The target is a DUF7708 domain-containing protein from Pleosporaceae.

Target sequence: MAAPSAQATLTLQDAFERFASTVTPEDKQIFHNTQLKDVREEAMRIERQLRARRMQRNMARLDPFLRGMEHYSKVVEVLCNGTPYLAWIWAPVKLMLTIAVDSISAFEKLIEAYGKIADMLPRLDRLNHALADDHNFQNVLALVYSDIVEFHRRAYKFVRRKSWTIFFGSMWAGFESRFNGILKNLAYHGGLVDKEAAAAEISEAVRRSKADDEKWE

Starting minibinder sequence: MPKFKSLSELFSYFFDKRQAERQRLREADDAADDGGGDDAEDAATAAYFGAASQWLEEFFESLPRFLA

The predicted pose of the binder on its target:
């Protein structure tokens, strides 16, 4: 792969550094070395806990989200040239799952939000497959991923500022409503993006059969 | 909505637009953190993701027009 866009790298690094500056030193120690496997282990622990309470939930609903985030983590690894940012992808997810488990309605809303994000991630991955070497697309992709980071940064602040029960009992509905506008638009346009990914692959093939940049202007 | 002559032009336009918007929203967000309390932070969050939603909608609407 050609060298990544410097602008895309800076965009993602800035989002992660802003999140890191928001997190308390104590929580940074908890975040250290968190990987996808730790999130899966936490999901299994929660499933056992909910089953014991007769509040059985199918944690397999997280799998599309976790797979989409795994693809996103690979893009981050390439664009940011660094394993240190990977914990900042997974630790917020693990934290949100850990602290949401004590309120079943909050937990269901979190799973619903993650499901909506998951609907968008495969579409972005397909576009990236066709446009991975395009630095301008890398820049746009970095902005979209940085908004997922910012979602978790703001959720972290809200949860640490308020009790967990208040966040998911009353404040989450307001927060979810604002975020659902974004997710609904992404879901609607996801079908268009799937068609555009196929069109982009055709356009890329035509571009390669023609000699240079004149077709792009 | 501008007409674009290339995918590169389309992507650059949306990147520049969003980056400028994000910078403005961060300045407002930092001011809210300093003295605004919970209501100011909630308003800043709503503004941030409202802008993100509008930008993303315009971006995804622009791709079909370019490729049509």
């Amino acid at each position: 792969m050609a060298a990544p866009s410097a602008q895309a790298t800076l965009t993602l690094q800035d989002a992660f550094e802003r999140f890191a500056s928001t997190v308390t030193p104590e929580d940074k120690q908890i975040f250290h070395n968190t990987q996808l496997k730790d999130v899966r282990e936490e999901a299994m622990r929660i499933e056992r806990q909910l089953r014991a309470r007769r509040m059985q939930r199918n944690m397999a609903r997280l799998d599309p989200f976790l797979r989409g985030m795994e693809h996103y983590s690979k893009v981050v690894e390439v664009l940011c040239n660094g394993t240190p940012y990977l914990a900042w992808i997974w630790a917020p997810v693990k934290l949100m799952l850990t602290i949401a488990v004590d309120s079943i309605s909050a937990f269901e809303k979190l799973i619903e939000a993650y499901g909506k994000i998951a609907d968008m991630l495969p579409r972005l991955d397909r576009l990236n497959h066709a446009l991975a070497d395009d630095h301008n697309f890398q820049n746009v992709l970095a902005l979209v991923y940085s908004d997922i980071v910012e979602f978790h940064r703001r959720a972290y602040k809200f949860v640490r500022r308020k009790s967990w029960t208040i966040f998911f009992g009353s404040m989450w509905a307001g927060f979810e409503s604002r975020f659902n506008g974004i997710l609904k638009n992404l879901a609607y346009h996801g079908g268009l993006v799937d068609k555009e990914a196929a069109a982009a692959e055709i356009s890329e093939a035509v571009r390669r059969s023609k000699a240079d940049d004149e077709k792009w202007e | 909505m501008p007409k674009f002559k290339s995918l590169s032009e389309l992507f650059s336009y949306f990147f520049d637009k969003r980056q400028a918007e994000r910078q403005r929203l961060r300045e407002a967000d930092d001011a809210a953190d300093d003295g605004g309390g919970d209501d100011a932070e909630d308003a800043a969050t709503a503004a941030y993701f409202g802008a993100a939603s509008q930008w993303l909608e315009e971006f995804f609407e622009s791709l079909p027009r370019f490729l049509a």

All structures and binding outcomes here are computed predictions, not measurements.

Should the variant with S6Y and T45E be considered a predicted downgrade from the starting design, our first reference? Yes, a downgrade. Binder position 6 has no lasting contact either way, while Glu45 replaces threonine's hydrogen bond to target Arg154 with a salt bridge. That looks favorable, so the contacts leave the decline unexplained.

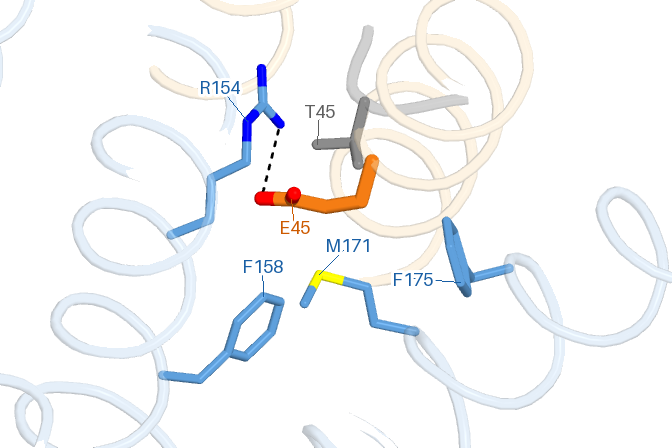
T45E beside target Arg154 and Phe158, with the old side chain gray, the new one orange and target residues blue. Dashes in these pictures mark polar contacts in a single prediction; some don't hold up in repeat predictions, and the text doesn't count them.

Would F11N with E41Q make a stronger or a weaker candidate for binding? Neither; it is predicted to be equivalent. The binder's Phe11 rests against target Leu131, Asn136, Phe137 and Val140, of which asparagine keeps only Asn136. Binder Gln41 also loosens the contact with target Arg161. Why these losses are tolerated is unclear, and a tie leaves the reference unchanged.

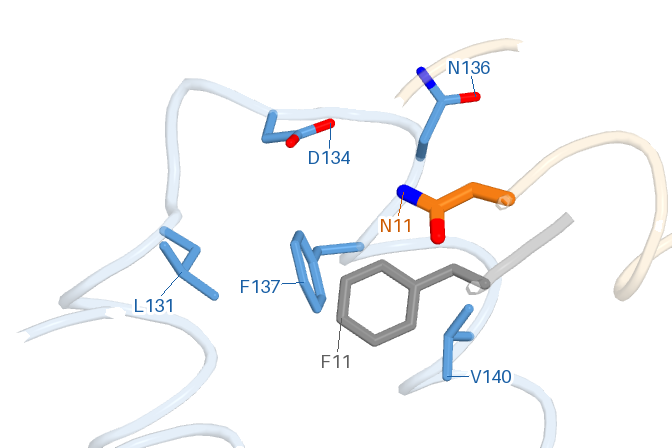
F11N among target Leu131, Asn136, Phe137 and Val140.

Is the variant with K5D and S53A expected to bind less well than the reference? No, just as well. Binder position 5 lies in a loop that does not engage the target. Ala53, in the binder's second helix, gives up a hydrogen bond to target Asn185 that appears dispensable.

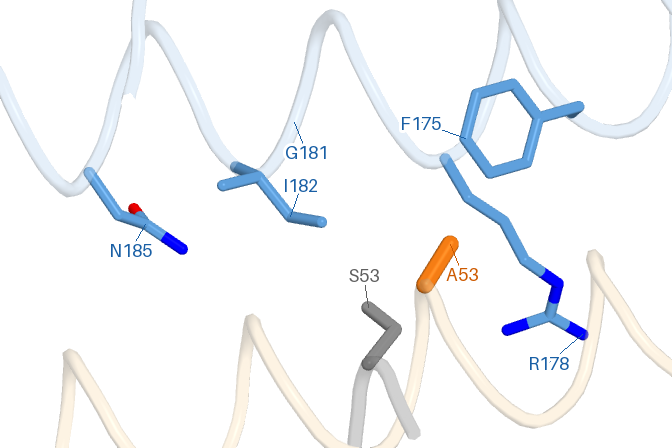
S53A near target Arg178, Ile182 and Asn185.

Suppose someone swaps in F11I. Would that be a predicted upgrade for binding? No, a large downgrade. With isoleucine replacing the ring that lies against target Leu131, Phe137 and Val140, the binder cannot be placed reliably. Since the smaller asparagine is tolerated, isoleucine's branching near the backbone may be the trouble, though no dependable structure confirms this.

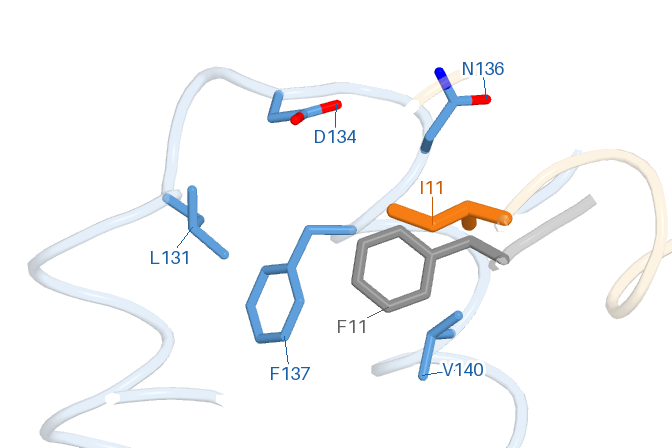
F11I with target Leu131, Phe137 and Val140.

Should R26Y with D42L count as a downgrade? No, a predicted upgrade, and it becomes the reference. In the binder's first helix, Tyr26 gives up a salt bridge to target Asp14 but stays against target Arg18 without repelling it. In the second, Leu42 trades a salt bridge to target Arg161 for packing against target Phe158 and Ser170. Charge relief, nonpolar contact or both may be responsible.

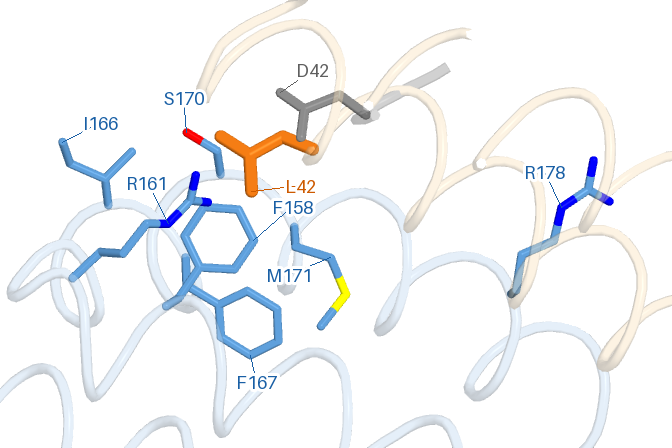
D42L near target Phe158, Arg161 and Ser170.

Would A44K with S53A be a stronger or a weaker candidate? Neither, the prediction suggests. Binder position 44 only grazes target Arg154, before and after. Binder Ala53 keeps serine's contact with target Arg178 and adds Phe175, so the hydroxyl again seems unnecessary.

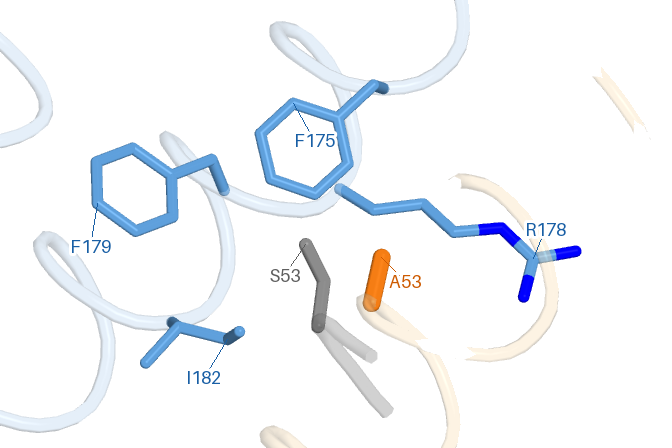
S53A beside target Phe175 and Arg178.

Is S12D predicted to bind less well than the reference? No, just as well. The binder's Ser12 hydrogen-bonds to target Asn136, which aspartate merely brushes. Such a bond may be worth little when water can take its place.

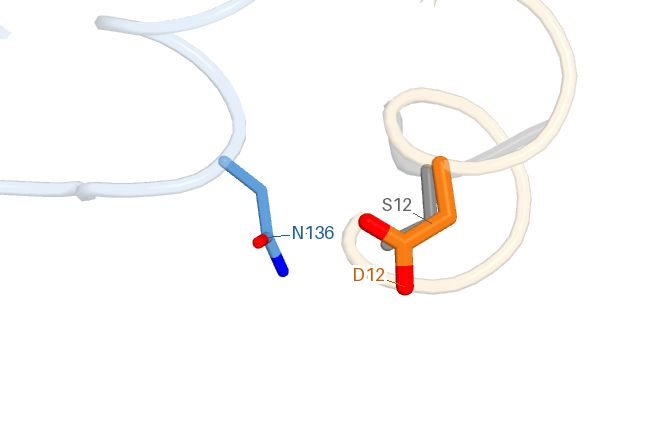
S12D beside target Asn136.

Suppose this round brings in F11Y and F15W. Would predicted binding improve? No, it falls sharply. Binder Tyr11 keeps target Asn136 and Val140 but loses Leu131, Asp134 and Phe137, while Trp15 retains target Gln7, Asn139 and Leu143. The larger rings may unseat the binder's first helix, whose Ser12, Arg22 and Asp33 also lose contacts, but neither substitution can be blamed alone.

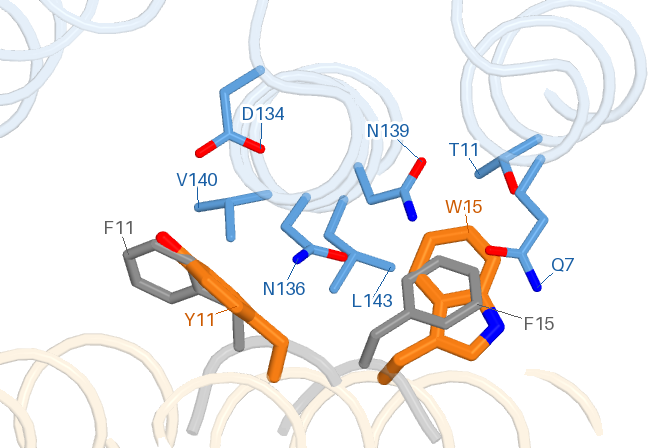
F11Y and F15W with target Gln7, Asn136, Asn139, Val140 and Leu143.

Should P64A be considered a downgrade from the reference? No, a predicted upgrade, and it is carried forward. The reference's Pro64 makes no consistent contact, and alanine only skims target Leu192 and Val193. Nearby, however, binder Leu56, Phe60 and Leu63 gain packing against target Leu186, His189 and Leu127, respectively, as some contacts earlier in the helix lapse. Proline interrupts helical hydrogen bonding, so removing it plausibly lets this end settle against the target.

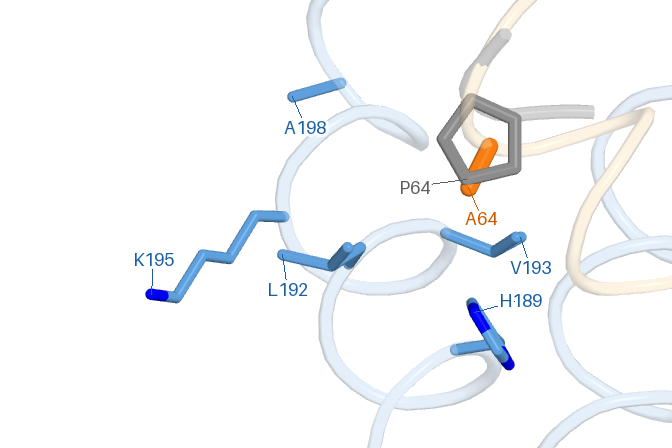
P64A near target His189, Leu192 and Val193.

Would D30E with E61N make a stronger or a weaker binder? Neither; it is computed to be equivalent. Binder Glu30 loses the salt bridge to target Arg18, as does neighboring Asp29, and binder Asn61 scarcely reaches target His189. These contacts seem to contribute little.

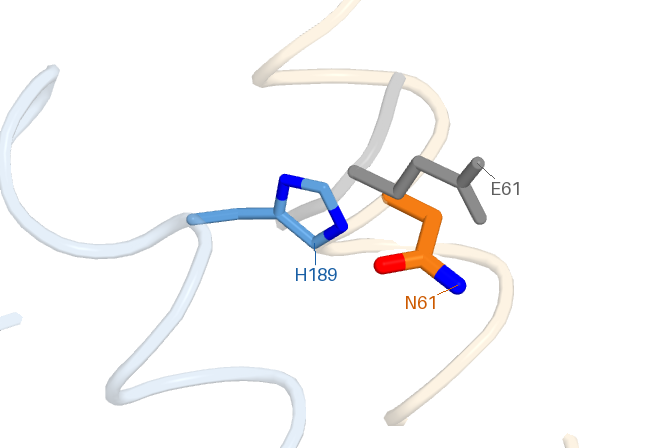
E61N beside target His189.

Does the variant with Y26R and D29E bind less well in the prediction? No, about as well. Binder Arg26 regains both its salt bridge to target Asp14 and its uneasy proximity to target Arg18. Binder Glu29 keeps the bridge to target Arg154, drops those to Arg18 and Arg153, and escapes the like charge of Glu150. These effects may cancel, and the reference keeps Tyr26 and Asp29.

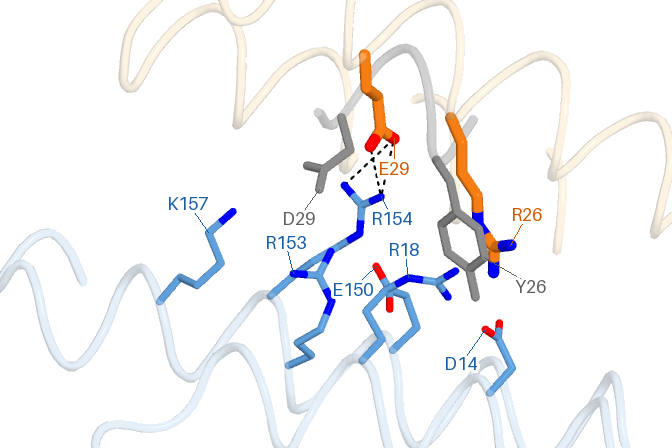
Y26R and D29E with target Asp14, Arg18, Glu150, Arg153 and Arg154.

Suppose someone swaps in D30I. Would that be a predicted upgrade? No, more of a wash. Isoleucine cannot form the aspartate's salt bridge to target Arg18 and finds no other partner, further suggesting that this bridge is optional.

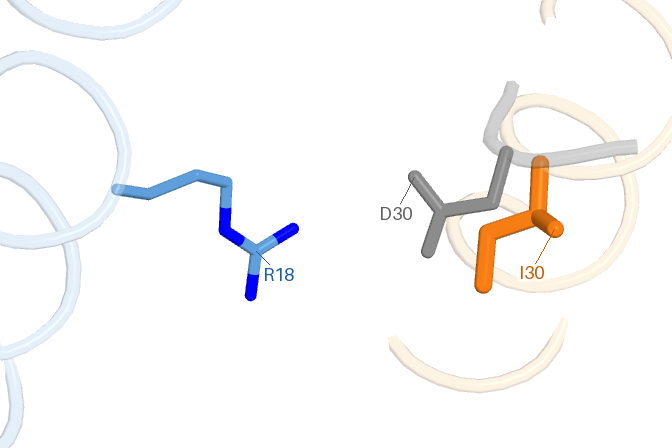
D30I near target Arg18.

Should D29E with A46L be considered a downgrade? No, a predicted upgrade, and it becomes the reference. The binder's Ala46 hardly reaches target Phe175, whereas leucine fits against both Phe175 and Met171. Binder Glu29 bridges to target Arg153 and Arg154, with Lys157 replacing Arg18 as a partner. Covering the nonpolar patch is an appealing explanation, but this round does not separate the substitutions.

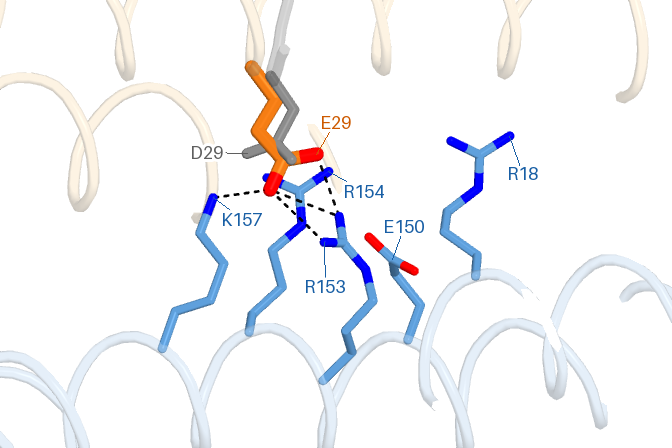
D29E among target Glu150, Arg153, Arg154 and Lys157.

Would E57H be a stronger or a weaker candidate? Neither; its modelled binding is equivalent. Histidine, like glutamate, lies against target Asn185 and Leu186 and hydrogen-bonds to His189, so a negative charge seems unnecessary here.

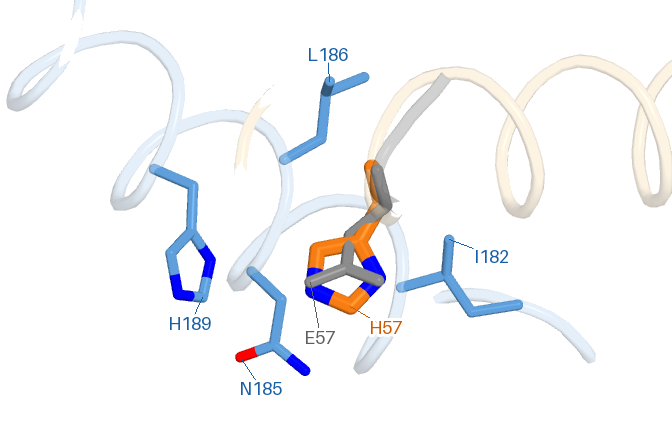
E57H beside target Asn185, Leu186 and His189.

Is R22S with L56F expected to bind less well than the reference? Yes, less well. Binder Ser22 loses the long arginine's contact with target Leu143. Binder Phe56 leaves target Leu186 for Met120, Val144 and Ile182, while the binder's Gln19, Tyr48 and Phe60 lose some packing. The cost could come from the shortened side chain, the bulkier ring or both.

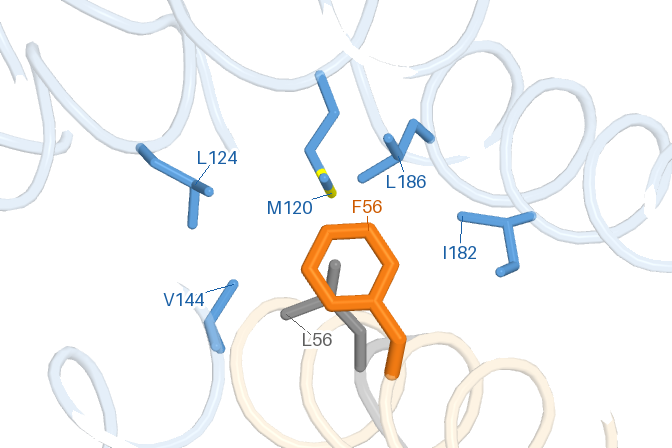
L56F among target Met120, Val144, Ile182 and Leu186.

Suppose someone swaps in T45E and A68N. Would that be a predicted upgrade? No, a downgrade. The binder's terminal residue loses only a glancing contact with target Glu196. Binder Glu45 again bridges to target Arg154, but binder Asp38 lets go of target Arg161 and Ser163. Both rounds containing T45E fare worse, which casts suspicion on glutamate here, although it is never tested alone.

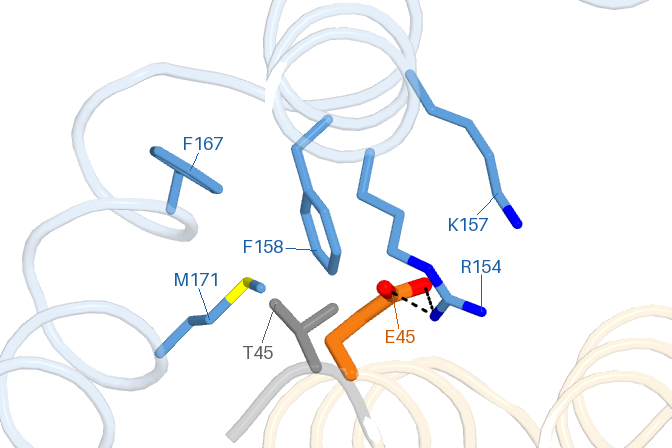
T45E near target Arg154 and Phe158.

The best design overall carries R26Y, D29E, D42L, A46L and P64A, and is predicted to bind far better than the start.

Final sequence: MPKFKSLSELFSYFFDKRQAERQRLYEAEDAADDGGGDDAELAATLAYFGAASQWLEEFFESLARFLA

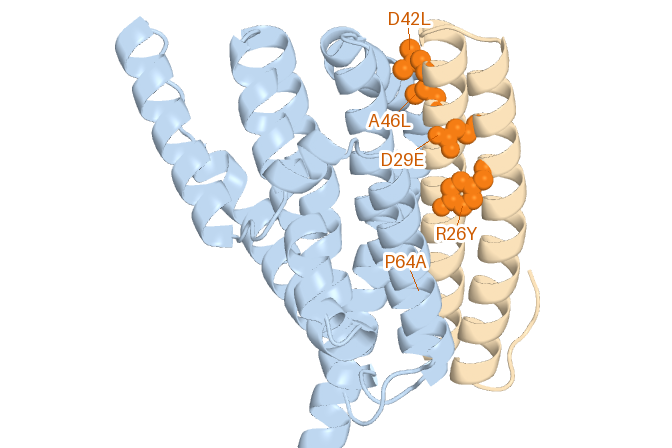
The final complex, with the target pale blue, the binder pale orange and side chains that differ from the start as orange spheres.

For this target, the predictions favor a broad nonpolar face with well-fitted side chains. On the binder's first helix, that means phenylalanine at 11, against target Leu131, Phe137 and Val140, and at 15, against target Leu143. On the second, it means leucines at 42 and 46 around target Met171 and Phe175, leucine at 56 against target Leu186, and helix-friendly alanine at 64. The binder's Tyr48, Phe49, Trp55, Phe59, Phe60 and Leu63 complete this face, though no round varies them.

The favored design also sets acidic residues at binder positions 29, 33, 38 and 41 opposite the target's basic stretch of Arg153, Arg154, Lys157 and Arg161. Binder positions 12, 30, 53 and 57 appear tolerant. The predictions argue against isoleucine at 11 and proline at 64 and, less certainly, glutamate at 45. They also disfavor enlarging the rings at 11 and 15 together, or pairing serine at 22 with phenylalanine at 56.